# Mutations in a Three-Helix-Contact Minibinder Against a PqqD Family Protein

## Sequences and site

The target is a PqqD family protein from Bacteroidales, possibly a single domain of it: MKIADGFKLREICGEYVVVPEDARLVNFNKMLSLNGTAAFLWKSVCDKEFELDTLADLLVEEYEIDRKIALSDARALLDKWIEIGVIVD

The binder is a 93-residue helical minibinder, and its starting sequence is: NNLSEGTLSEKDAALFVEMAQYFKIIAEKMIEEAKKKGEKSLSKEQQELVQNRIEFSESIEKYQKGDRSPELVRKIKRLFRRILRLIAKIFHN

The two are predicted to dock like this:
Amino acid sequence: MKIADGFKLREICGEYVVVPEDARLVNFNKMLSLNGTAAFLWKSVCDKEFELDTLADLLVEEYEIDRKIALSDARALLDKWIEIGVIVD
Amino acid sequence: NNLSEGTLSEKDAALFVEMAQYFKIIAEKMIEEAKKKGEKSLSKEQQELVQNRIEFSESIEKYQKGDRSPELVRKIKRLFRRILRLIAKIFHN
């Protein structure tokens, strides 16, 4: 899977925000705020194919957390990204 | 701290000007559609989002006209953060 084209991560007033590159009206109803962990993952995979295990491995490596916890957190994050519509196959 | 909260970077200001145009259009469309369908078409959270988008756009207009007061800039940032939280509540759970 990969992050769809047309979305960019920006830092705005101390917030990590995913915004559409195209300034069309519909896209601004779908702005997504990311915490620091989610922003790290987005930056790590925004230009390549990845799997759930890719996200979990990045979390283990960066934060030195248990892989079960990393997999659970990565699953929850990925489910949100799929729901919002920023993930494509 | 308070001084950085009272100013906008050129990058953030340019983005906020762009966003303000779209926020105003979106808010006006939502109000117009609610009038056609009755008041029950918008939730309280959706009504708050409309109001905050209008206030954001009006505040950005003042900023564009030269108002650089720290109070205005802090209001703009508070409105932006409220808009983000309302979007998350309405659309992202």

Structures and outcomes alike are computed, not measured: every effect reported here rests on how a structure prediction model scores the interface. Whether any of these designs really binds is unknown.

In the starting model, helices 2 and 4 of the binder supply most of the contacts. Binder Leu15, Phe16 and Phe80 lie against target Ile12, a strand residue, while Leu84 reaches Glu15 and Val17 on the neighboring strand. Farther along, Met19, Tyr22 and Phe23 cover loop residues Phe28 and Met31, and Tyr22 also touches helix residues Ala23 and Leu25. The site is therefore largely greasy, with polar edges. Binder Asp12 and Arg81 hydrogen-bond to the backbone of target Cys13, and Arg53 to Asn29.

Each variant is built on the template, meaning the best design so far.

## L8I + M19A

Leu8 sits in a loop before helix 2 and makes only slight contact with target Cys13. Met19, on helix 2, packs against target Phe28 and Met31. L8I keeps a similar greasy bulk, whereas M19A removes most of a side chain.

The pair is expected to hurt binding, so the template stays as it is. The model finds no pose it trusts, and new contacts cannot be read. Lost hydrophobic surface at position 19 is a likely contributor.

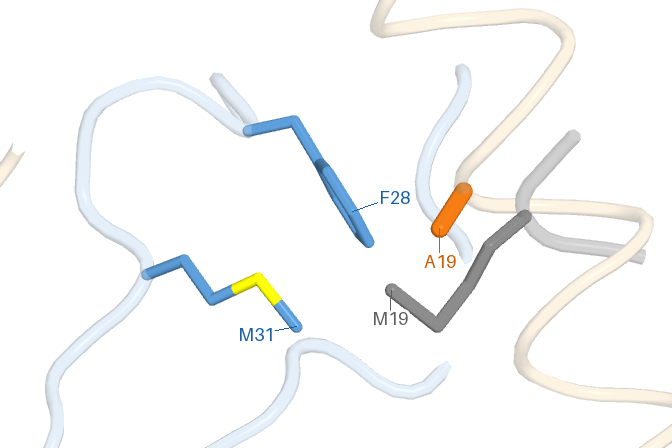
Close-up of M19A with target Phe28 and Met31; the old side chain is gray, the new one orange and the target's residues blue. The close-ups each come from a single predicted structure, whose polar contacts are dashed; some don't hold up in repeat predictions, and the text doesn't count them.

## E18A + F80L

Glu18, on helix 2, has no lasting contact with the target. Phe80, on helix 4, lies against target Ile12 and Val17. The first mutation removes a negative charge; the second swaps an aromatic ring for a smaller, still greasy side chain.

Together they are predicted to diminish binding greatly, and the template is kept. The predicted interface is too uncertain to interpret. Loss of the ring over Ile12 and Val17 may matter, though the pair does not separate the two effects.

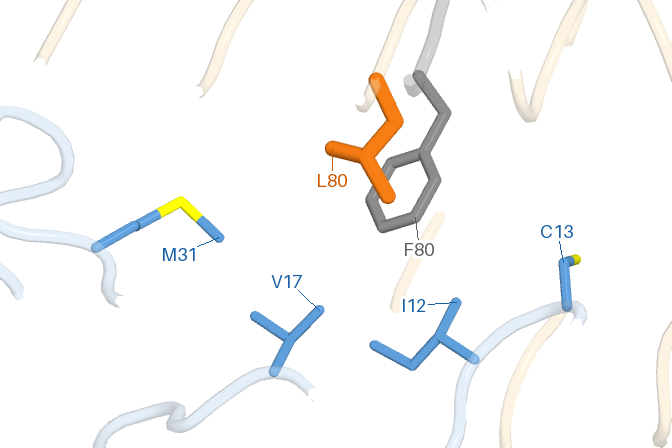
Close-up of F80L with target Ile12, Cys13, Val17 and Met31.

## Y22L + F80G

Tyr22, on helix 2, packs against target Ala23, Leu25 and Phe28. Y22L retains grease but gives up the ring and hydroxyl. F80G strips the side chain that covers target Ile12 and Val17.

A large loss of predicted binding follows, and the template does not change. No reliable interface remains in the model. Both mutations shrink buried surface, which probably explains at least part of the drop.

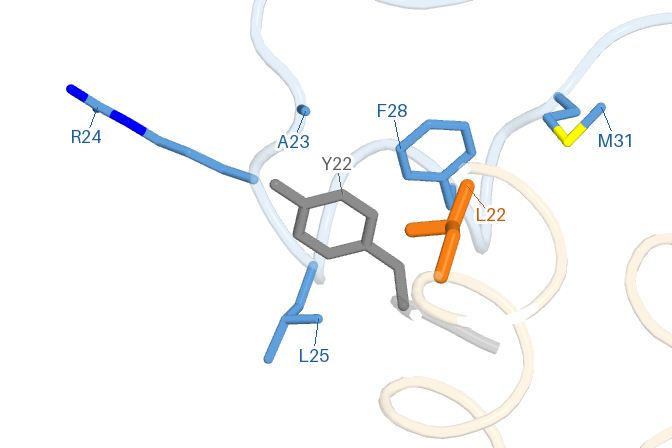
Close-up of Y22L, laid onto the earlier design's pose, with target Ala23, Arg24, Leu25, Phe28 and Met31.

## D12E + L84Y

Asp12, on helix 2, touches target Ile12 and hydrogen-bonds to the backbone of Cys13. D12E preserves the charge on a longer side chain. Leu84, on helix 4, packs against target Glu15 and Val17; L84Y puts a larger, partly polar ring there.

The variant is expected to hurt binding severely and is set aside. Its pose is not predicted with confidence. Changed side-chain size at two contact positions is a plausible cause, but neither mutation can be singled out.

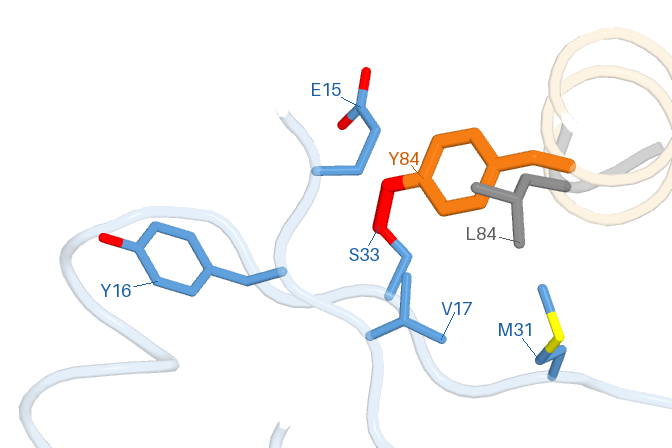
Close-up of L84Y with target Glu15, Tyr16, Val17, Met31 and Ser33.

## L8N + L15I

L8N places a polar amide where Leu8 lightly meets target Cys13. Leu15, on helix 2, packs against target Ile12, and L15I only rearranges its greasy side chain.

Binding is predicted to diminish, and the same template goes forward. The model again offers no dependable pose. The polar replacement at position 8 may be part of the cost, yet the old contact there is so slight that the contacts do not really explain the result.

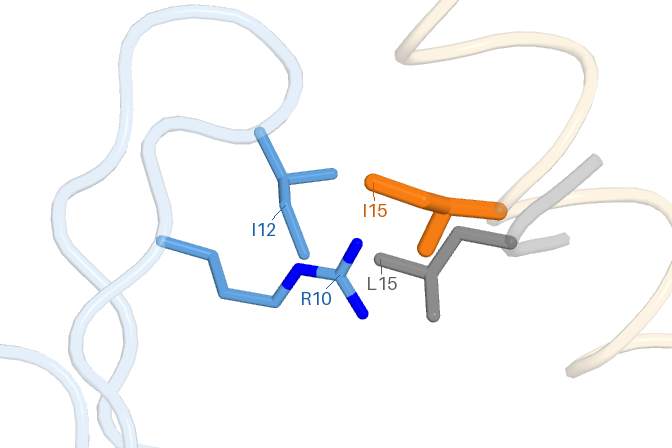
Close-up of L15I with target Arg10 and Ile12.

## L8I + F80M

Here L8I returns beside a different change at position 80. F80M exchanges the ring facing target Ile12 and Val17 for a flexible, unbranched, still hydrophobic side chain.

This variant, too, is expected to hurt, and the template stands. Its interface is not confidently placed. Methionine keeps the greasy character but not the aromatic ring, so the ring itself may be useful here; L8I leaves that inference uncertain.

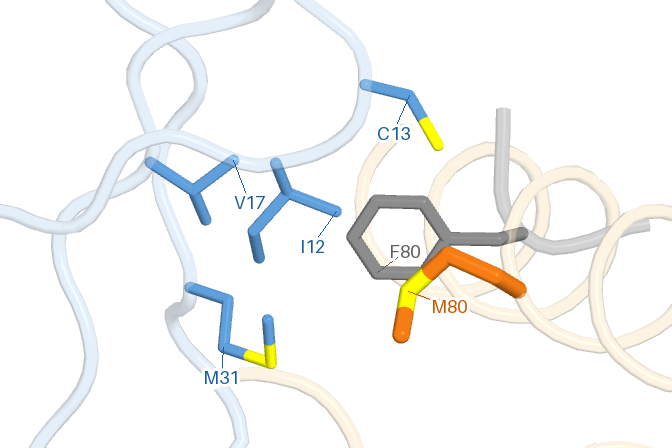
Close-up of F80M with target Ile12, Cys13, Val17 and Met31.

## Y22N + F80L

Y22N replaces the tyrosine over target Ala23, Leu25 and Phe28 with a small polar amide. F80L again trims the ring against target Ile12 and Val17.

The pair is predicted to diminish binding by a wide margin, leaving the template in place. No trustworthy contacts emerge. An amide is a poor substitute for an aromatic ring among greasy neighbors, a likely but not isolated reason.

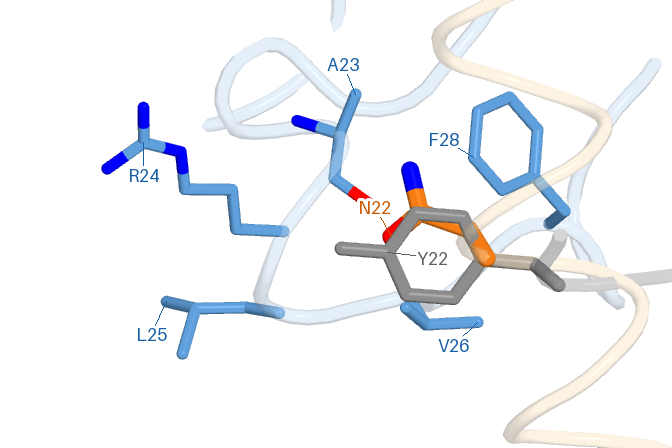
Close-up of Y22N with target Ala23, Arg24, Leu25, Val26 and Phe28.

## I25G + I26L

Both residues lie on helix 2. Ile25 makes no lasting contact, while Ile26 lightly touches target Leu25, Phe28 and Asn29. I25G removes a side chain altogether; I26L keeps the same greasy character in another shape.

Predicted binding is essentially unchanged, and the template is retained. Gly25 remains out of contact and Leu26 still grazes Phe28. Since neither original residue does much at the interface, a flat outcome is unsurprising.

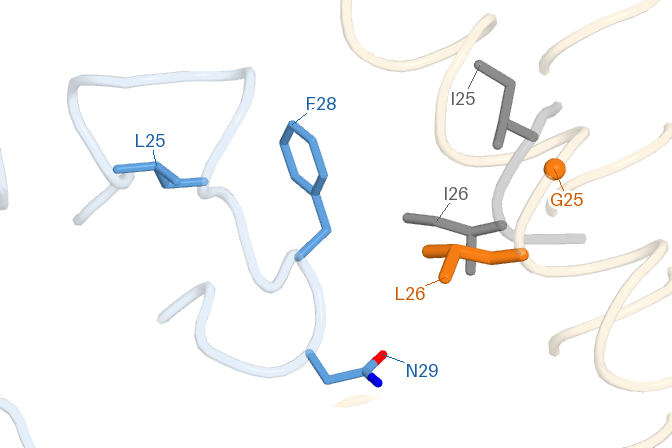
Close-up of I26L and I25G with target Leu25, Phe28 and Asn29.

## L15D + F16M

Leu15 packs against target Ile12, and neighboring Phe16 against Ile12 and Cys13. L15D introduces a negative charge into this part of helix 2, and F16M trades a ring for a flexible greasy chain.

The variant is expected to help, and it becomes the new template. The binder shifts in the model. Asp15 forms a salt bridge with target Arg10 while still touching Ile12, and Met16 keeps both of Phe16's contacts. Binder Lys11 now hydrogen-bonds to the backbone of target Glu11, and Tyr22 reaches Val19; Phe23's packing on Phe28 and Arg53's bond to Asn29 disappear. The new charge pairing is a likely source of the gain, although F16M arrives with it.

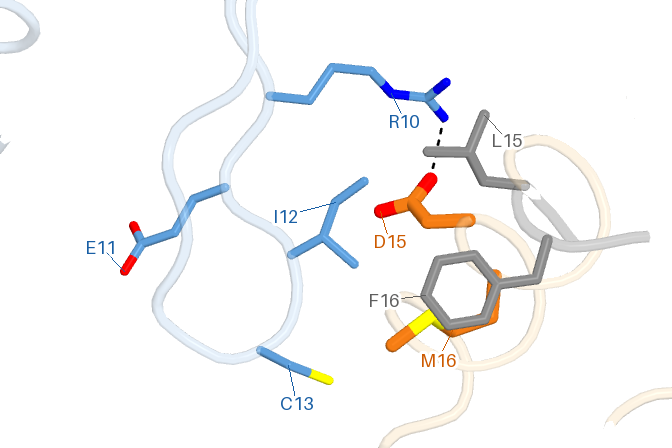
Close-up of L15D and F16M with target Arg10, Glu11, Ile12 and Cys13.

## D15M + Y22T

In the new template, Asp15 pairs with target Arg10. Tyr22 packs against Val19, Ala23 and Phe28 and hydrogen-bonds to the backbone of Pro20. D15M removes the charge, and Y22T leaves a much smaller side chain with a hydroxyl.

Binding is predicted to diminish, so L15D + F16M remains the template. Met15 still packs on Arg10 but cannot form a salt bridge, and Thr22 retains only Phe28. Lys11 loses its bond to Glu11's backbone, while Asp12 gains contact with target Ile12. Lost charge pairing and lost aromatic surface both fit the outcome.

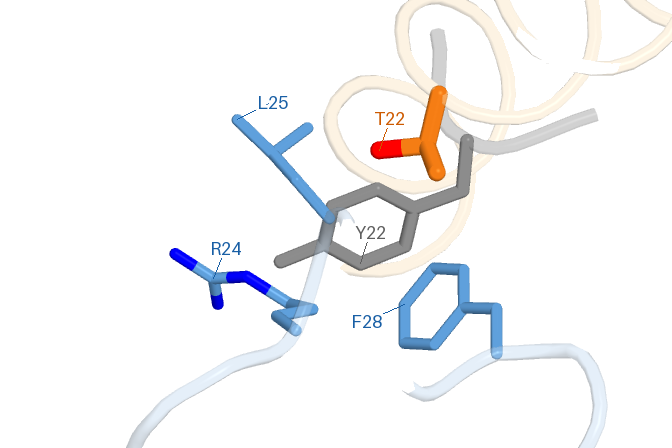
Close-up of Y22T, with the old binder laid onto the new pose, and target Arg24, Leu25 and Phe28.

## Y22I + E55Q

Y22I substitutes a branched greasy chain for Tyr22's ring and hydroxyl. Glu55, on helix 3, has no steady target contact, and E55Q neutralizes its charge.

There is no clear change in predicted binding, and the template carries on. Ile22 only grazes target Val19 and Met31, far less than tyrosine touches. Binder His92 gains a hydrogen bond to the backbone of Asn29, which may offset some of the loss, but the contacts do not fully explain the even result.

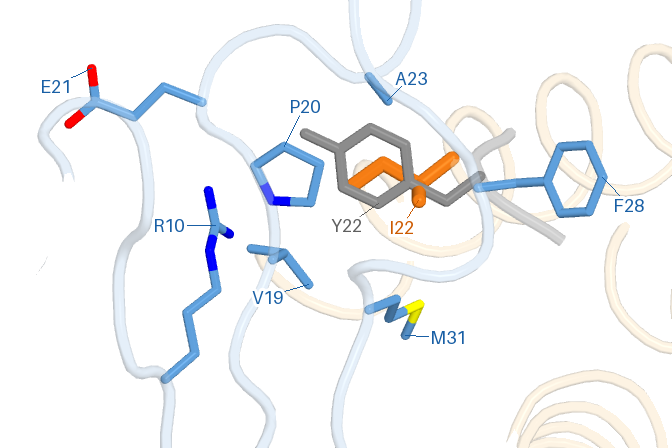
Close-up of Y22I with target Arg10, Val19, Pro20, Glu21, Ala23, Phe28 and Met31.

## L8D + Y22W

L8D puts a negative charge beside target Cys13, where Leu8 makes slight contact. Y22W keeps an aromatic side chain at position 22 but makes it bulkier and removes the hydroxyl.

The pair is expected to hurt binding badly; the template is unaffected. The pose moves. Trp22 holds Ala23 and Phe28 but loses Val19 and the bond to Pro20's backbone. Asp8 touches nothing steadily, Lys11 loses its hydrogen bond, and Asp15 leaves Ile12 to pack on Arg10. Arg53's bond to Asn29 returns, and Phe80 gains Cys13. Tryptophan's greater size may contribute to the shift.

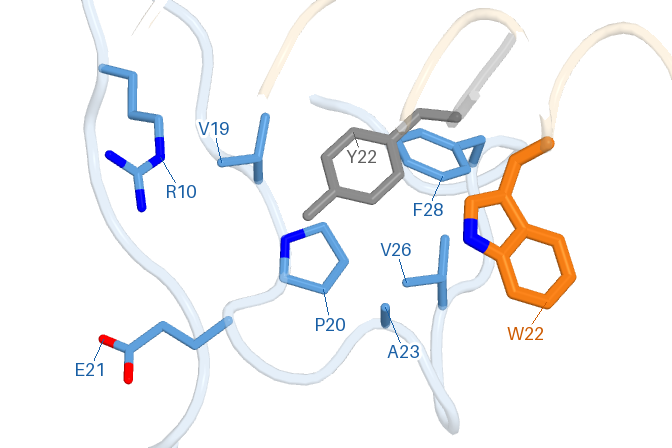
Close-up of Y22W with target Arg10, Val19, Pro20, Glu21, Ala23, Val26 and Phe28.

## F80S + L84E

Both positions are on helix 4. In the template, Phe80 packs against target Ile12 and Glu15, and Leu84 against Glu15 and Val17. F80S leaves a small polar group; L84E introduces a negative charge.

Predicted binding falls sharply, and the template is not replaced. The model yields no confident interface. Glutamate close to target Glu15 would be expected to repel it, though F80S may share the blame.

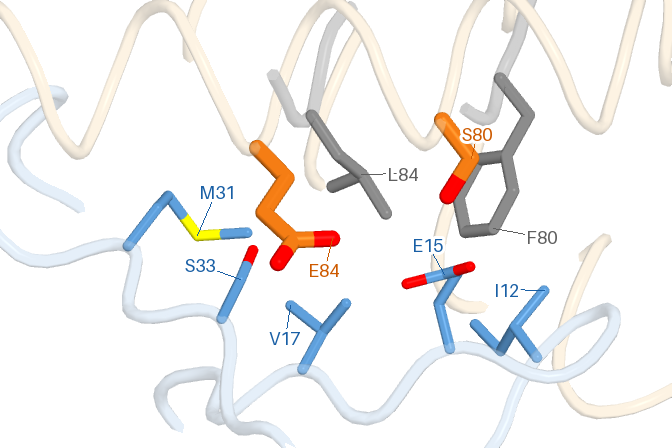
Close-up of L84E and F80S with target Ile12, Glu15, Val17, Met31 and Ser33.

## K11R + D12Y

Lys11, at the start of helix 2, hydrogen-bonds to the backbone of target Glu11, and Asp12 packs against Cys13. K11R keeps the positive charge on a bulkier group. D12Y replaces a small acid with a large neutral ring.

This variant is predicted to diminish binding strongly and is not carried forward. Its binding pose is unresolved. Tyrosine's bulk in place of a compact acid is a possible cause, with K11R not excluded.

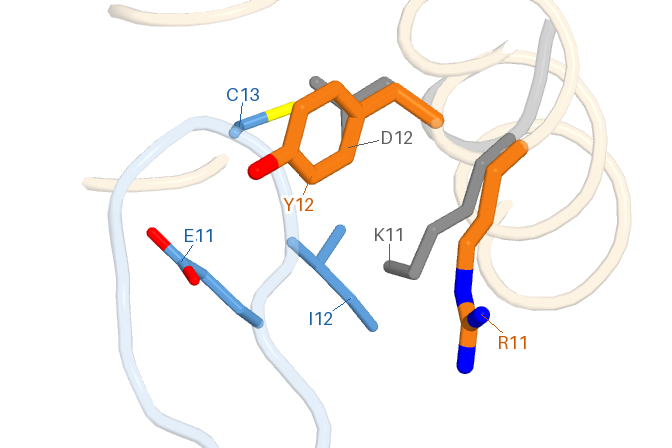
Close-up of D12Y and K11R with target Glu11, Ile12 and Cys13.

## M19Y + K29I

Met19 packs against target Ile12, Val19 and Met31 in the template. Lys29, farther along helix 2, hydrogen-bonds to the backbone of Val26. M19Y adds a ring and hydroxyl; K29I exchanges a charged chain for a greasy one.

The combination is expected to hurt greatly, so the template persists. Tyr19 hydrogen-bonds to Arg10 and keeps Ile12 and Val19, but loses Met31. Ile29 merely brushes Leu25. Binder Ile25 and Ile26 gain Leu25 and Asp12 gains Ile12, while Tyr22 loses Val19 and Phe80 loses Glu15. Isoleucine's side chain cannot hydrogen-bond, which likely accounts for part of the loss.

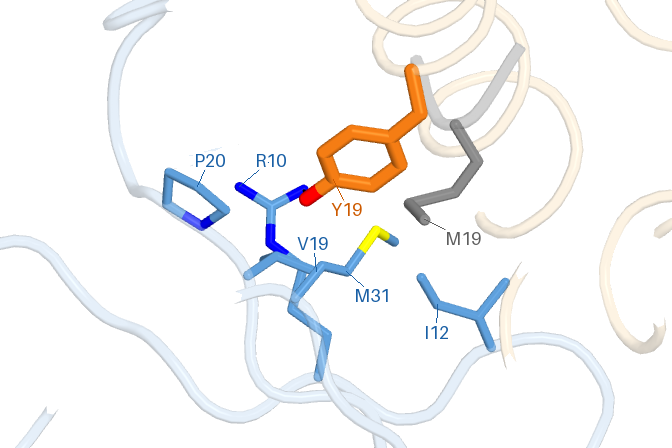
Close-up of M19Y with target Arg10, Ile12, Val19, Pro20 and Met31.

## I26G + A27V

Ile26 packs against target Phe28, whereas neighboring Ala27 has no steady contact. I26G removes the first side chain, and A27V enlarges the second with greasy bulk.

The pair is predicted to boost binding by a large margin and becomes the template, joining L15D + F16M. Gly26 only skims Val26 and Phe28, but Val27 now packs on Phe28. Tyr22 adds Val26 and a hydrogen bond to Glu21's backbone, and Lys29 adds one to Arg24's backbone. Valine's hydrophobic surface against Phe28 probably helps; the separate contribution of I26G is unknown.

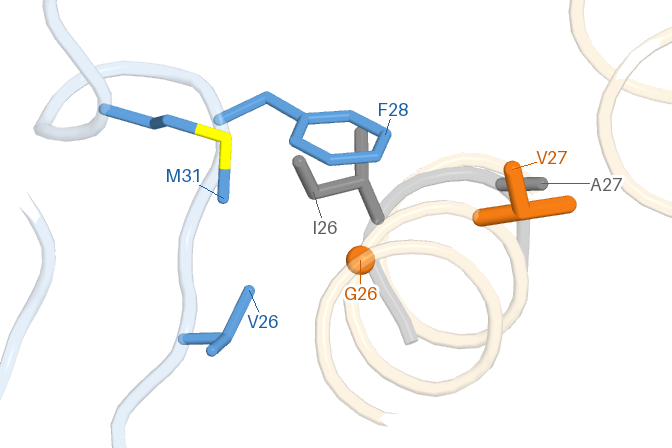
Close-up of I26G and A27V with target Val26, Phe28 and Met31.

## Y22V + F80N

Tyr22 now packs against target Val19, Pro20, Ala23, Val26 and Met31 and hydrogen-bonds to the backbones of Pro20 and Glu21. Y22V leaves a compact greasy chain. F80N puts a polar amide where Phe80 covers Ile12 and Glu15.

Binding is expected to suffer heavily, and the template remains. Val22 keeps only Val26 and Met31, and Asn80 meets its former partners only lightly. Asp12 and Arg81 both lose their bonds to Cys13's backbone. Losing tyrosine's hydroxyl and two aromatic surfaces fits this drop.

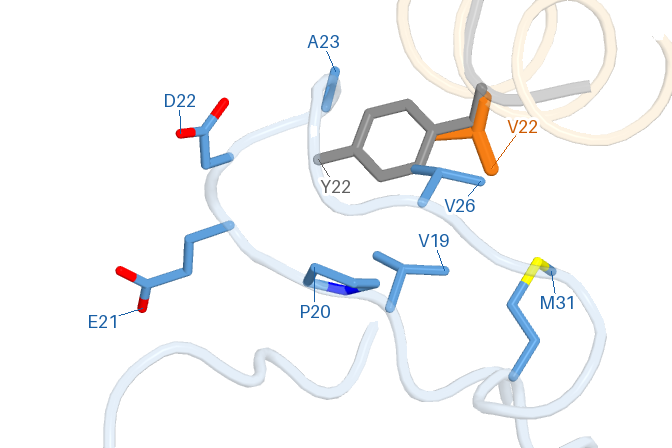
Close-up of Y22V with target Val19, Pro20, Glu21, Asp22, Ala23, Val26 and Met31.

## V27P + I87V

Val27 on helix 2 and Ile87 on helix 4 both pack against target Phe28. V27P places proline within a helix, and I87V shortens a greasy side chain slightly.

The variant is predicted to diminish binding severely, and the template is kept. Both new residues still touch Phe28, and Phe23 gains it, so the direct contacts do not explain the loss. Tyr22, however, loses Pro20 and its bond to Glu21's backbone, and Ile25 loses Ala23. Proline commonly disrupts helices, which may disturb these neighbors.

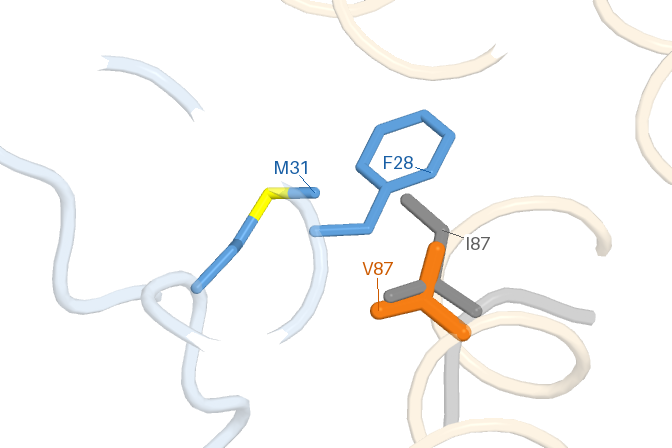
Close-up of I87V with target Phe28 and Met31.

## The best design

The best design carries L15D + F16M + I26G + A27V and is expected to bind far more strongly than the starting one: NNLSEGTLSEKDAADMVEMAQYFKIGVEKMIEEAKKKGEKSLSKEQQELVQNRIEFSESIEKYQKGDRSPELVRKIKRLFRRILRLIAKIFHN

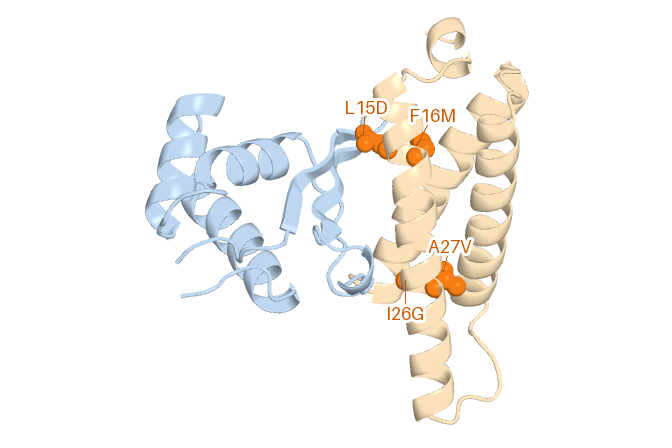
The whole final complex, with the target pale blue, the binder pale orange and the side chains that differ from the start shown as orange spheres.

## What this target wants from a binder

The predictions favor a greasy core with well-placed polar contacts around it. On helix 4, position 80 calls for phenylalanine against target Ile12 and Glu15: leucine, methionine, glycine, serine and asparagine all accompany losses, though always beside another mutation. Leu84 suits Glu15 and Val17, and the variants carrying tyrosine or glutamate there fare much worse.

On helix 2, Tyr22 combines aromatic packing with hydrogen bonds to the backbones of Pro20 and Glu21. Most replacements coincide with losses, but isoleucine is roughly neutral in an earlier template, so tyrosine is favored rather than strictly required. Met19 offers flexible hydrophobic contact with Ile12, Val19 and Met31; alanine and tyrosine both appear in weaker variants. Val27 adds a greasy contact with Phe28, and proline is best avoided there.

Charge helps where it has a partner. An acid at position 15 can pair with target Arg10, and the methionine and isoleucine variants do worse, albeit in mixed company. Asp12 and Arg81 bond to Cys13's backbone, Arg81 also pairs with Glu15, and Lys29 reaches the backbones of Arg24 and Val26. These are contacts worth preserving. The predictions advise against acidic side chains facing Glu15, polar replacements in the greasy core, and reading any paired mutation as proof about one residue.